# Minibinder variants against a Mycobacteriales XRE family regulator

The target is an XRE family transcriptional regulator from Mycobacteriales.

Target sequence: MPTRPSQNNPERVAQWEHWRRLVGAKIRELRIARDMTQEALALRSGVTRNVLIDVEHGRRGLLYERLFDIADALDVNVAELLP

Starting binder sequence: SMLEKTFADLKEMVAAATHRKLFDKILNYGQKFYKDALAMLGKSEGVAKFTILFFMQAQDLLSKLENDPDADEDELIAQLDRMADALSKFIAKQ

Predicted complex (target, then binder):
Amino acid sequence: MPTRPSQNNPERVAQWEHWRRLVGAKIRELRIARDMTQEALALRSGVTRNVLIDVEHGRRGLLYERLFDIADALDVNVAELLP
Amino acid sequence: SMLEKTFADLKEMVAAATHRKLFDKILNYGQKFYKDALAMLGKSEGVAKFTILFFMQAQDLLSKLENDPDADEDELIAQLDRMADALSKFIAKQ
């Protein structure tokens, strides 16, 4: 079997982490602009508060389908969450 | 294009992977969604963006399987299936 791609291509790892940080930062930006606490966004979206905190700080990737729940809770088009 | 580059990176990563179940599903979904995204260019910027994100998160699933000794491949496949369902529903609404 070929070598593992993540170990041989650090540019892909960096791109993956960069996208995660950008998405988290956008969620935080939109939440603050709407004067919402993380608790309020968690309640409205169904994403747990601890997950949301980690996502906004770029420490965790949000589950793909949960992006739609977050967009609904923020009342934005889901495409606005992506860079 | 970012869509083409991200899909090519995903295919390269799958070709190097040691696990069989997950990468078959990633390739099947990847080819389908790549075609859908190409067909939607100029019609929906969101489809291209969400397809790029799908490819990037599929790469993350492969990385977890390869690097996390506690990773459960069946759970990663279930996550991939949920992602594909969400993207399919989004595309259908465009």

All structures and binding effects described here are computational predictions, not experimental measurements.

## A16G+F90Y

A16G+F90Y is predicted to bind much better than the starting design. On binder helix 4, Y90 keeps the phenylalanine's packing against target F68 and V78 and adds a hydrogen bond to target N77. Binder K49 gains a hydrogen bond to the backbone of target P83, while binder L53 leaves target W19. Position 16, on helix 1, has no steady target contact in either form, so the new hydroxyl is the likelier contributor, although this pair does not separate the two mutations. The variant becomes the current lead.

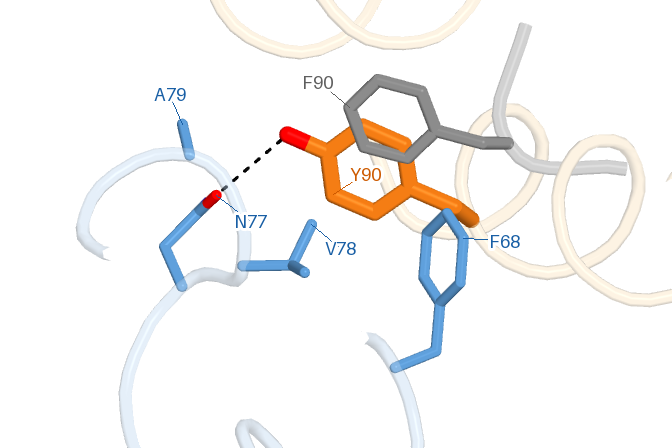
F90Y beside target F68, N77, V78 and A79, with the old side chain in gray, the new one in orange and target residues in blue. These views use one predicted model apiece and draw its polar contacts as dashes; a bond that most other predictions lack is treated as absent in the text.

## G46K+Y90S

G46K+Y90S is predicted to diminish binding sharply, and the lead is unchanged. No reliable binding pose emerges, so only the old contacts offer clues. Serine lacks the ring that lies against target F68 and V78, and lysine adds a long, charged chain where binder G46 just grazes target A79. Either mutation could be responsible.

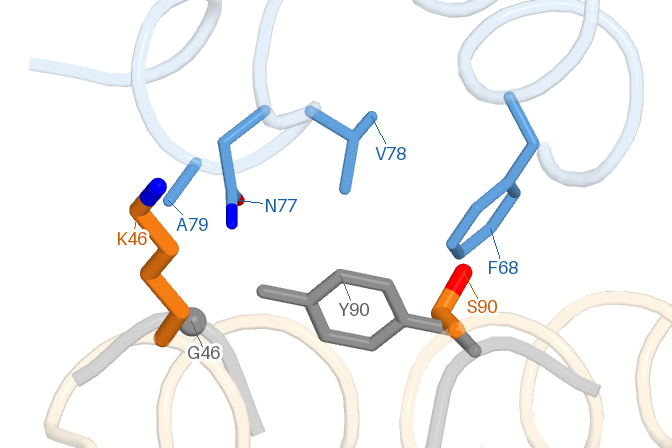
Y90S and G46K laid onto the lead's pose, near target F68, N77, V78 and A79.

## F50D+F54W

The F50D+F54W variant is predicted to bind much worse than the current lead, and it cannot be placed on the target with confidence. In the lead, F50 on helix 3 sits among target Y64, L67, F68, V78 and L82, and binder F54 also rests on Y64. Burying an aspartate in so hydrophobic a site is probably costly, though the bulkier tryptophan may contribute too.

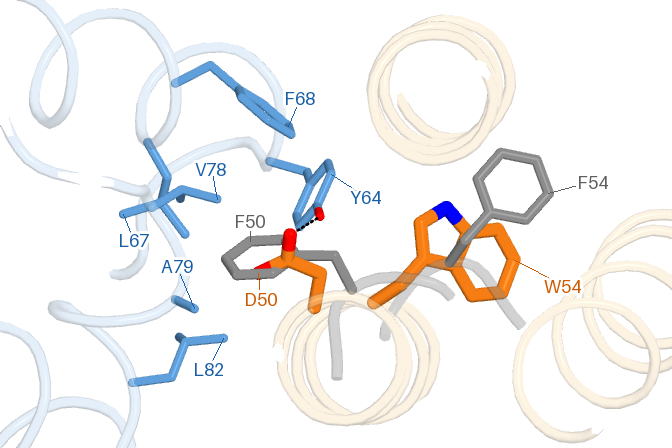
F50D and F54W with target Y64, L67, F68, V78 and L82.

## Y90W

Y90W is predicted to diminish binding greatly. The tryptophan still meets target F68 and V78 but makes no hydrogen bond to N77. The binder shifts, its F50 reaching target A79 and its K49 losing the bond to target P83. The larger ring system seems to fit this site less well than tyrosine.

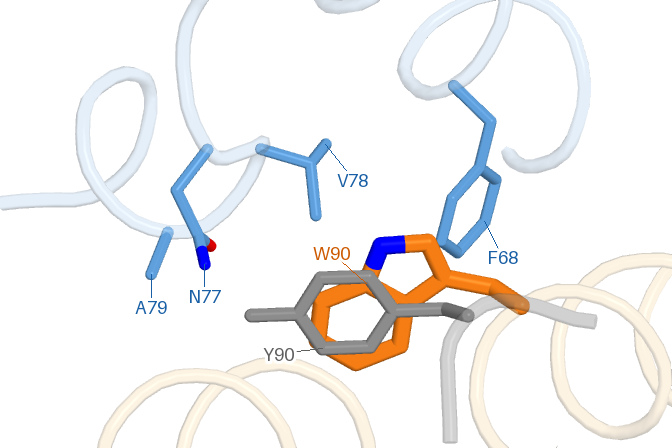
Y90W beside target F68, N77, V78 and A79.

## L87V

With L87V, the design is predicted to bind much worse. This helix 4 position touches target Y64 before and after, but the pose moves. Binder F50 loses target L67, binder A86 loses target E65, and the K49 hydrogen bond to target P83 gives way to simple packing. New contacts, including a salt bridge from binder E12 to target R12, do not compensate. The shorter, β-branched valine may seat the helix differently against Y64.

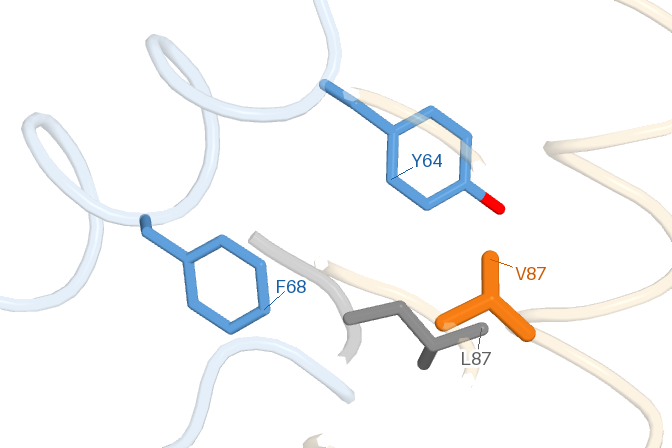
L87V next to target Y64 and F68.

## L87R

L87R is predicted to bind worse than the current lead. Arginine still lies against target Y64, in a shifted pose where binder L53 and M56 pick up target W19 and Q15, respectively. Binder F50 again loses target L67, and K49 its bond to target P83. Arginine's long aliphatic stem may partly stand in for leucine, which would explain a smaller penalty than valine's.

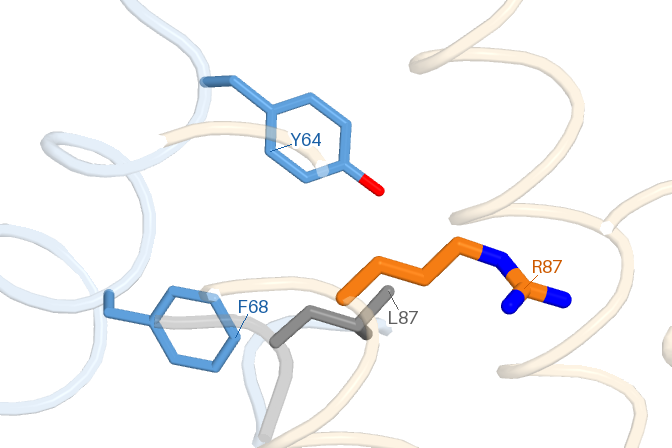
L87R next to target Y64 and F68.

## F54I+L87K

Together, F54I+L87K are predicted to diminish binding. Both positions give up their steady contact with target Y64, and as the binder moves, its F50 loses both its packing and its backbone hydrogen bond to that residue. Added contacts with target W19 and L67 apparently fall short of replacing the cluster around Y64. Neither mutation can be singled out.

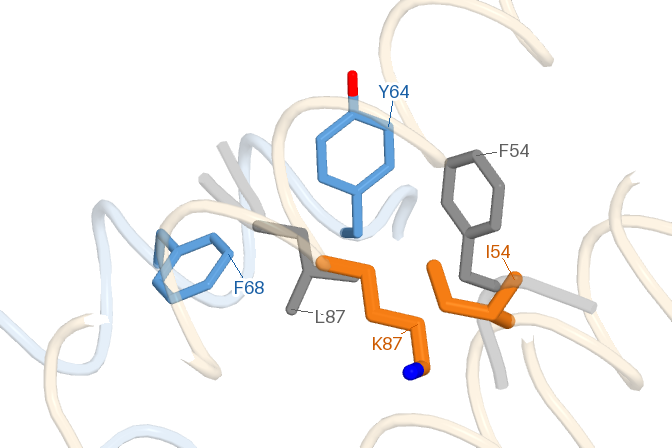
L87K and F54I near target Y64 and F68.

## F54M+R82L

F54M+R82L is predicted to bind much worse. Binder M54 retains contact with target Y64, but leucine at binder position 82, on helix 4, only brushes target E65, where arginine forms a salt bridge. The K49 bond to target P83 also disappears. Losing the charge pair is a plausible cause, though losing the aromatic ring at 54 may matter as well.

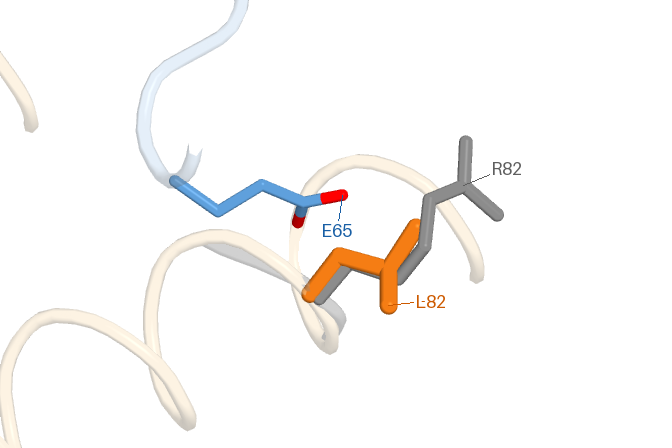
R82L and target E65, with the old binder laid onto the new pose.

## A86N

A86N is predicted to diminish binding substantially. In the lead, this helix 4 alanine fits against target E65 and F68. Asparagine additionally touches target Y64, but the pose shifts: binder I52 gains target W19, while F50 loses target L67 and K49 its bond to target P83. The space appears to suit a small nonpolar side chain better than a larger amide.

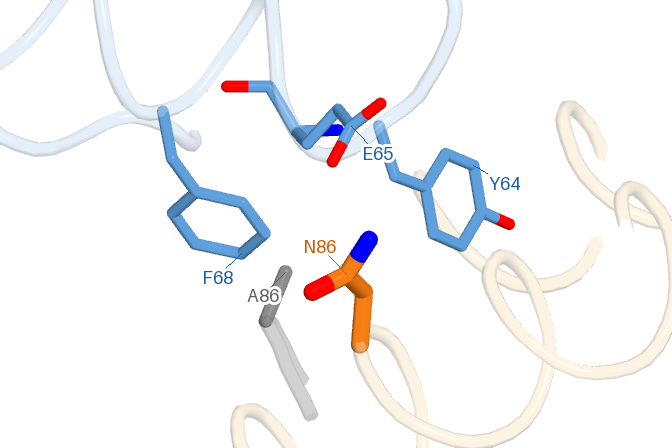
A86N among target Y64, E65 and F68.

## Y90F

The reversion Y90F is predicted to bind worse, so tyrosine stays. Packing against target F68 and V78 persists, but the hydrogen bond to N77 is gone, the pose shifts and binder K49 loses its bond to target P83. Because G16 is retained, this variant isolates a predicted benefit of the tyrosine hydroxyl.

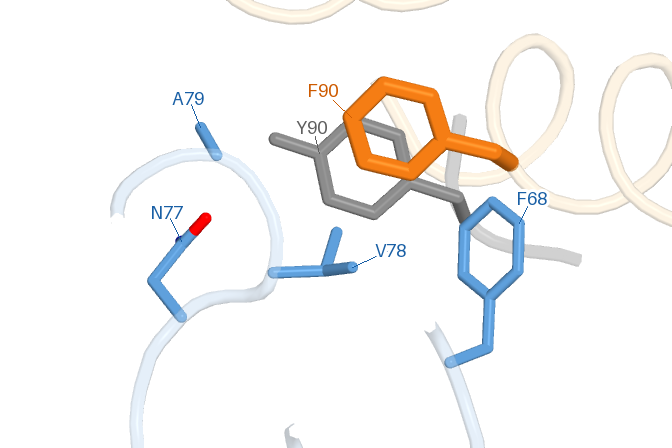
Y90F beside target F68, N77, V78 and A79.

## D60Q

D60Q is predicted to boost binding strongly. The aspartate on helix 3 only skims target P5 and W16, whereas glutamine packs against W16. A longer, neutral side chain is probably a better neighbor for the indole ring than a carboxylate. Binder M2 also gains target Q15 and W19, and binder D9 forms a salt bridge with target R12, although Y90 loses its bond to target N77. The current lead now carries A16G+D60Q+F90Y.

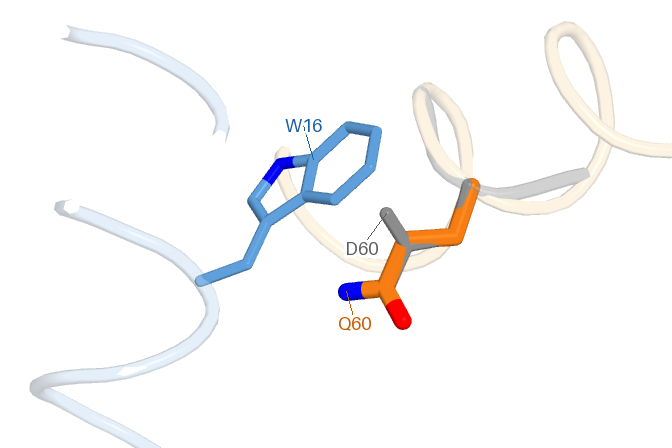
D60Q and target W16, with the old binder laid onto the new pose.

## G16Y

G16Y is predicted to bind much worse than this lead. Tyrosine reaches P5 in a target loop, where glycine has no lasting contact, and binder E66 gains a salt bridge to target R4. However, binder D9 separates from target R12, and binder Q59 loses its packing and hydrogen bond with target W16. The new loop contacts may come at the expense of more useful ones on the target helix.

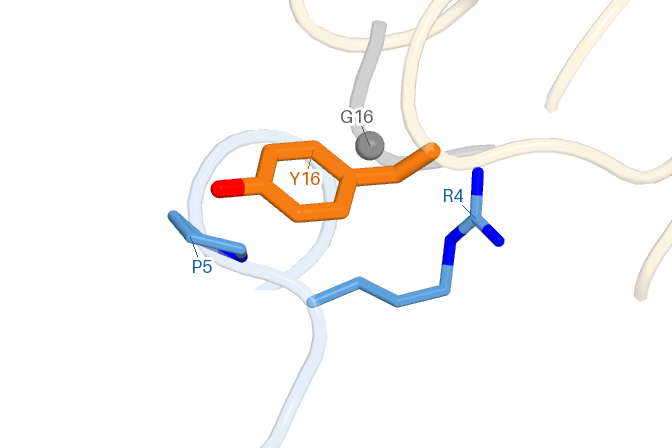
G16Y near target R4 and P5.

## M13R

M13R is predicted to diminish binding. The helix 1 methionine lies against target R12, while arginine finds no stable partner, possibly because the two positive charges repel. In the shifted pose, binder D9 loses its salt bridge to R12 and binder M2 leaves target Q15 and W19, though Y90 regains its bond to target N77.

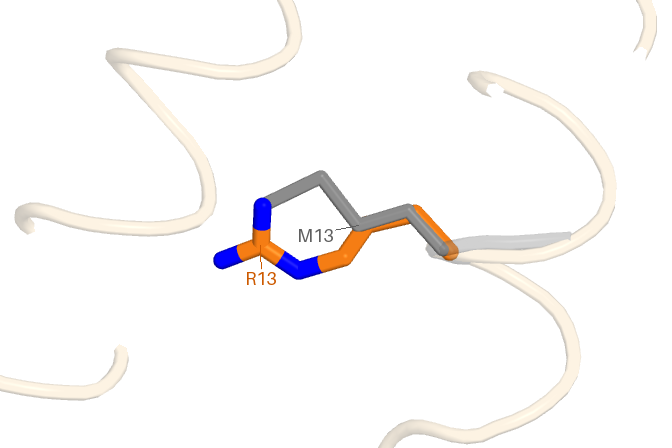
M13R with the old binder laid onto the new pose and no target residue close enough to be drawn.

## N67G

N67G is predicted to leave binding about the same and is not carried forward. The helix 3 asparagine makes only glancing contact with target P5, S6 and N8, and glycine is similarly marginal near target R4. Binder K49 gains a hydrogen bond to the backbone of target L82, with no evident net benefit. The side chain at 67 appears to contribute little.

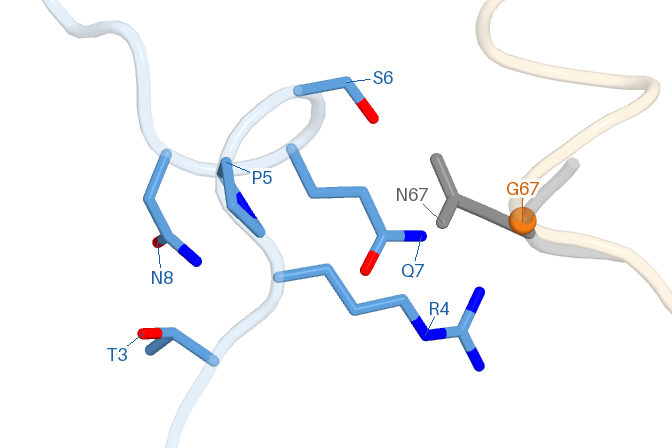
N67G alongside target residues T3 through N8.

## T6V+Q59M

The T6V+Q59M variant is predicted to bind worse. Position 6, on helix 1, scarcely reaches target Q15 with either residue. On helix 3, M59 preserves the packing against target R12 and W16 but lacks glutamine's hydrogen bond to W16, and binder M2 loses target Q15. The missing bond is a reasonable explanation, but an effect of T6V cannot be excluded.

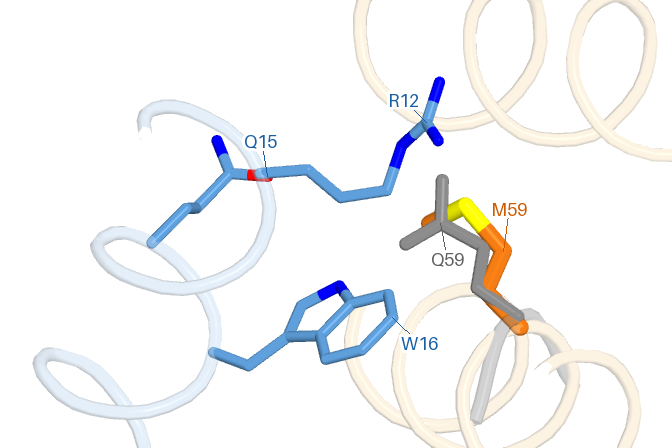
Q59M with target R12, Q15 and W16.

## F54K

F54K is predicted to diminish binding severely. It replaces a ring that rests on target Y64 with a flexible, charged chain, and the modelled complex is too uncertain for new contacts to be read. As a single mutation, it supports the inference that position 54 helps form a hydrophobic seat for Y64.

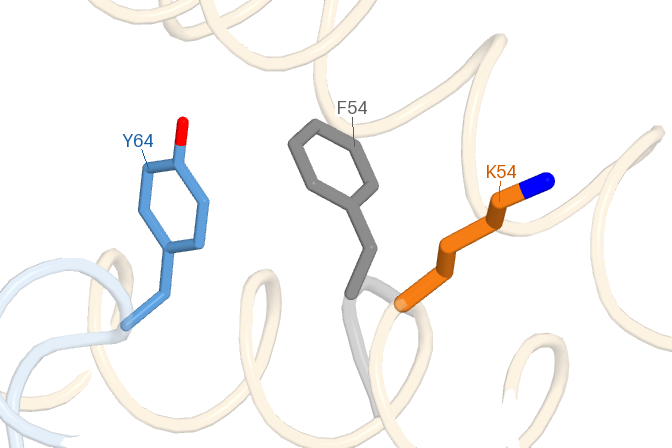
F54K next to target Y64.

## M56F+Q60E

M56F+Q60E is predicted to bind much worse. On helix 3, F56 touches target Q15, W16 and W19 just as methionine does, while E60 exchanges packing on W16 for a hydrogen bond. Binder E12 replaces D9 as the salt-bridge partner of target R12, binder M2 leaves target W19, and K49 loses its bond to target P83. A rigid ring at 56 or the return of negative charge at 60 could be at fault; the contacts do not settle which.

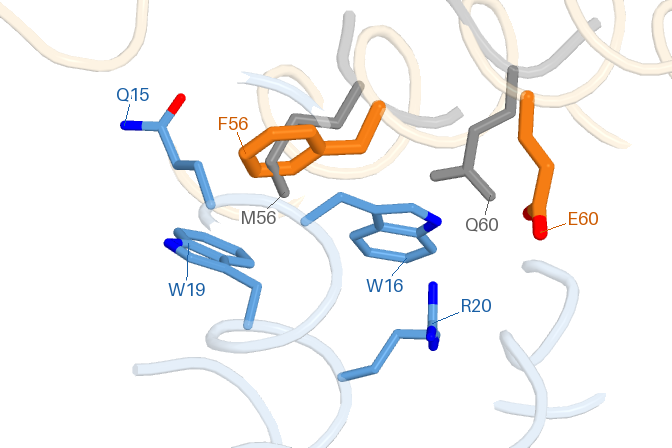
M56F and Q60E with target Q15, W16, W19 and R20.

## F23A+F50M

F23A+F50M is predicted to boost binding and becomes the current lead. Binder M50 keeps the backbone hydrogen bond to target Y64 and the packing on target Y64, F68, V78 and L82, giving up L67. Hydrogen bonds appear from binder Q57 to the target Y64 backbone, Q79 to target E65, and Y90 to target N77, while M2 leaves target Q15. Flexible methionine may let the helices settle more favorably. Position 23, on helix 2, makes no steady target contact but could act through the binder's fold, so the credit belongs to the pair.

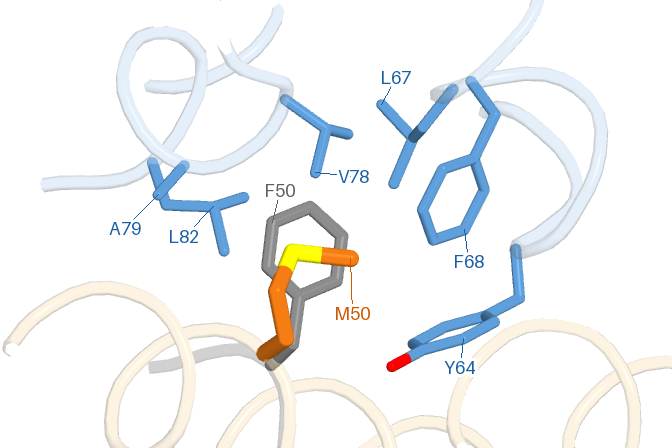
F50M among target Y64, L67, F68, V78 and L82.

## A16G+F23A+F50M+D60Q+F90Y

The best design overall carries these five mutations and is predicted to bind much better than the starting binder.

Final sequence: SMLEKTFADLKEMVAGATHRKLADKILNYGQKFYKDALAMLGKSEGVAKMTILFFMQAQQLLSKLENDPDADEDELIAQLDRMADALSKYIAKQ

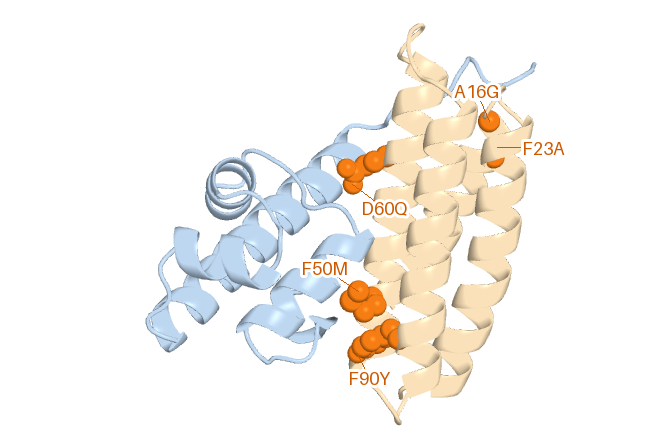
The whole final complex, with the target in pale blue, the binder in pale orange and side chains that differ from the start as orange spheres.

## What the predictions favor

The modelled interface centers on binder helices 3 and 4, which surround target Y64 and cover the hydrophobic surface of target F68, V78 and L82. Here the predictions favor nonpolar binder side chains: methionine or phenylalanine at 50, phenylalanine at 54, a small alanine at 86 and leucine at 87, supported by L53 and M83. At 90, tyrosine is preferred over phenylalanine and tryptophan, offering both a ring for packing and a hydroxyl for target N77. Polar contacts border this core, with binder Q79 and R82 engaging target E65, and K49 and Q57 bonding to the target backbone.

A second patch lies along target R12, Q15, W16 and W19. The favored arrangement has binder I52 and M56 against the tryptophans, neutral glutamines at 59 and 60 beside W16, and binder M13 and D9 meeting target R12. Binder position 67 appears tolerant of glycine.

The predictions argue against positive charge at binder positions 13, 54 and 87, aspartate at 60, valine at 87, and larger residues such as tyrosine at 16 or asparagine at 86. Less directly, paired mutations caution against charge at 50 and against removing R82 or the ring at 90. Added contacts alone are a poor guide, since several variants gain them while disturbing existing ones and are predicted to bind worse.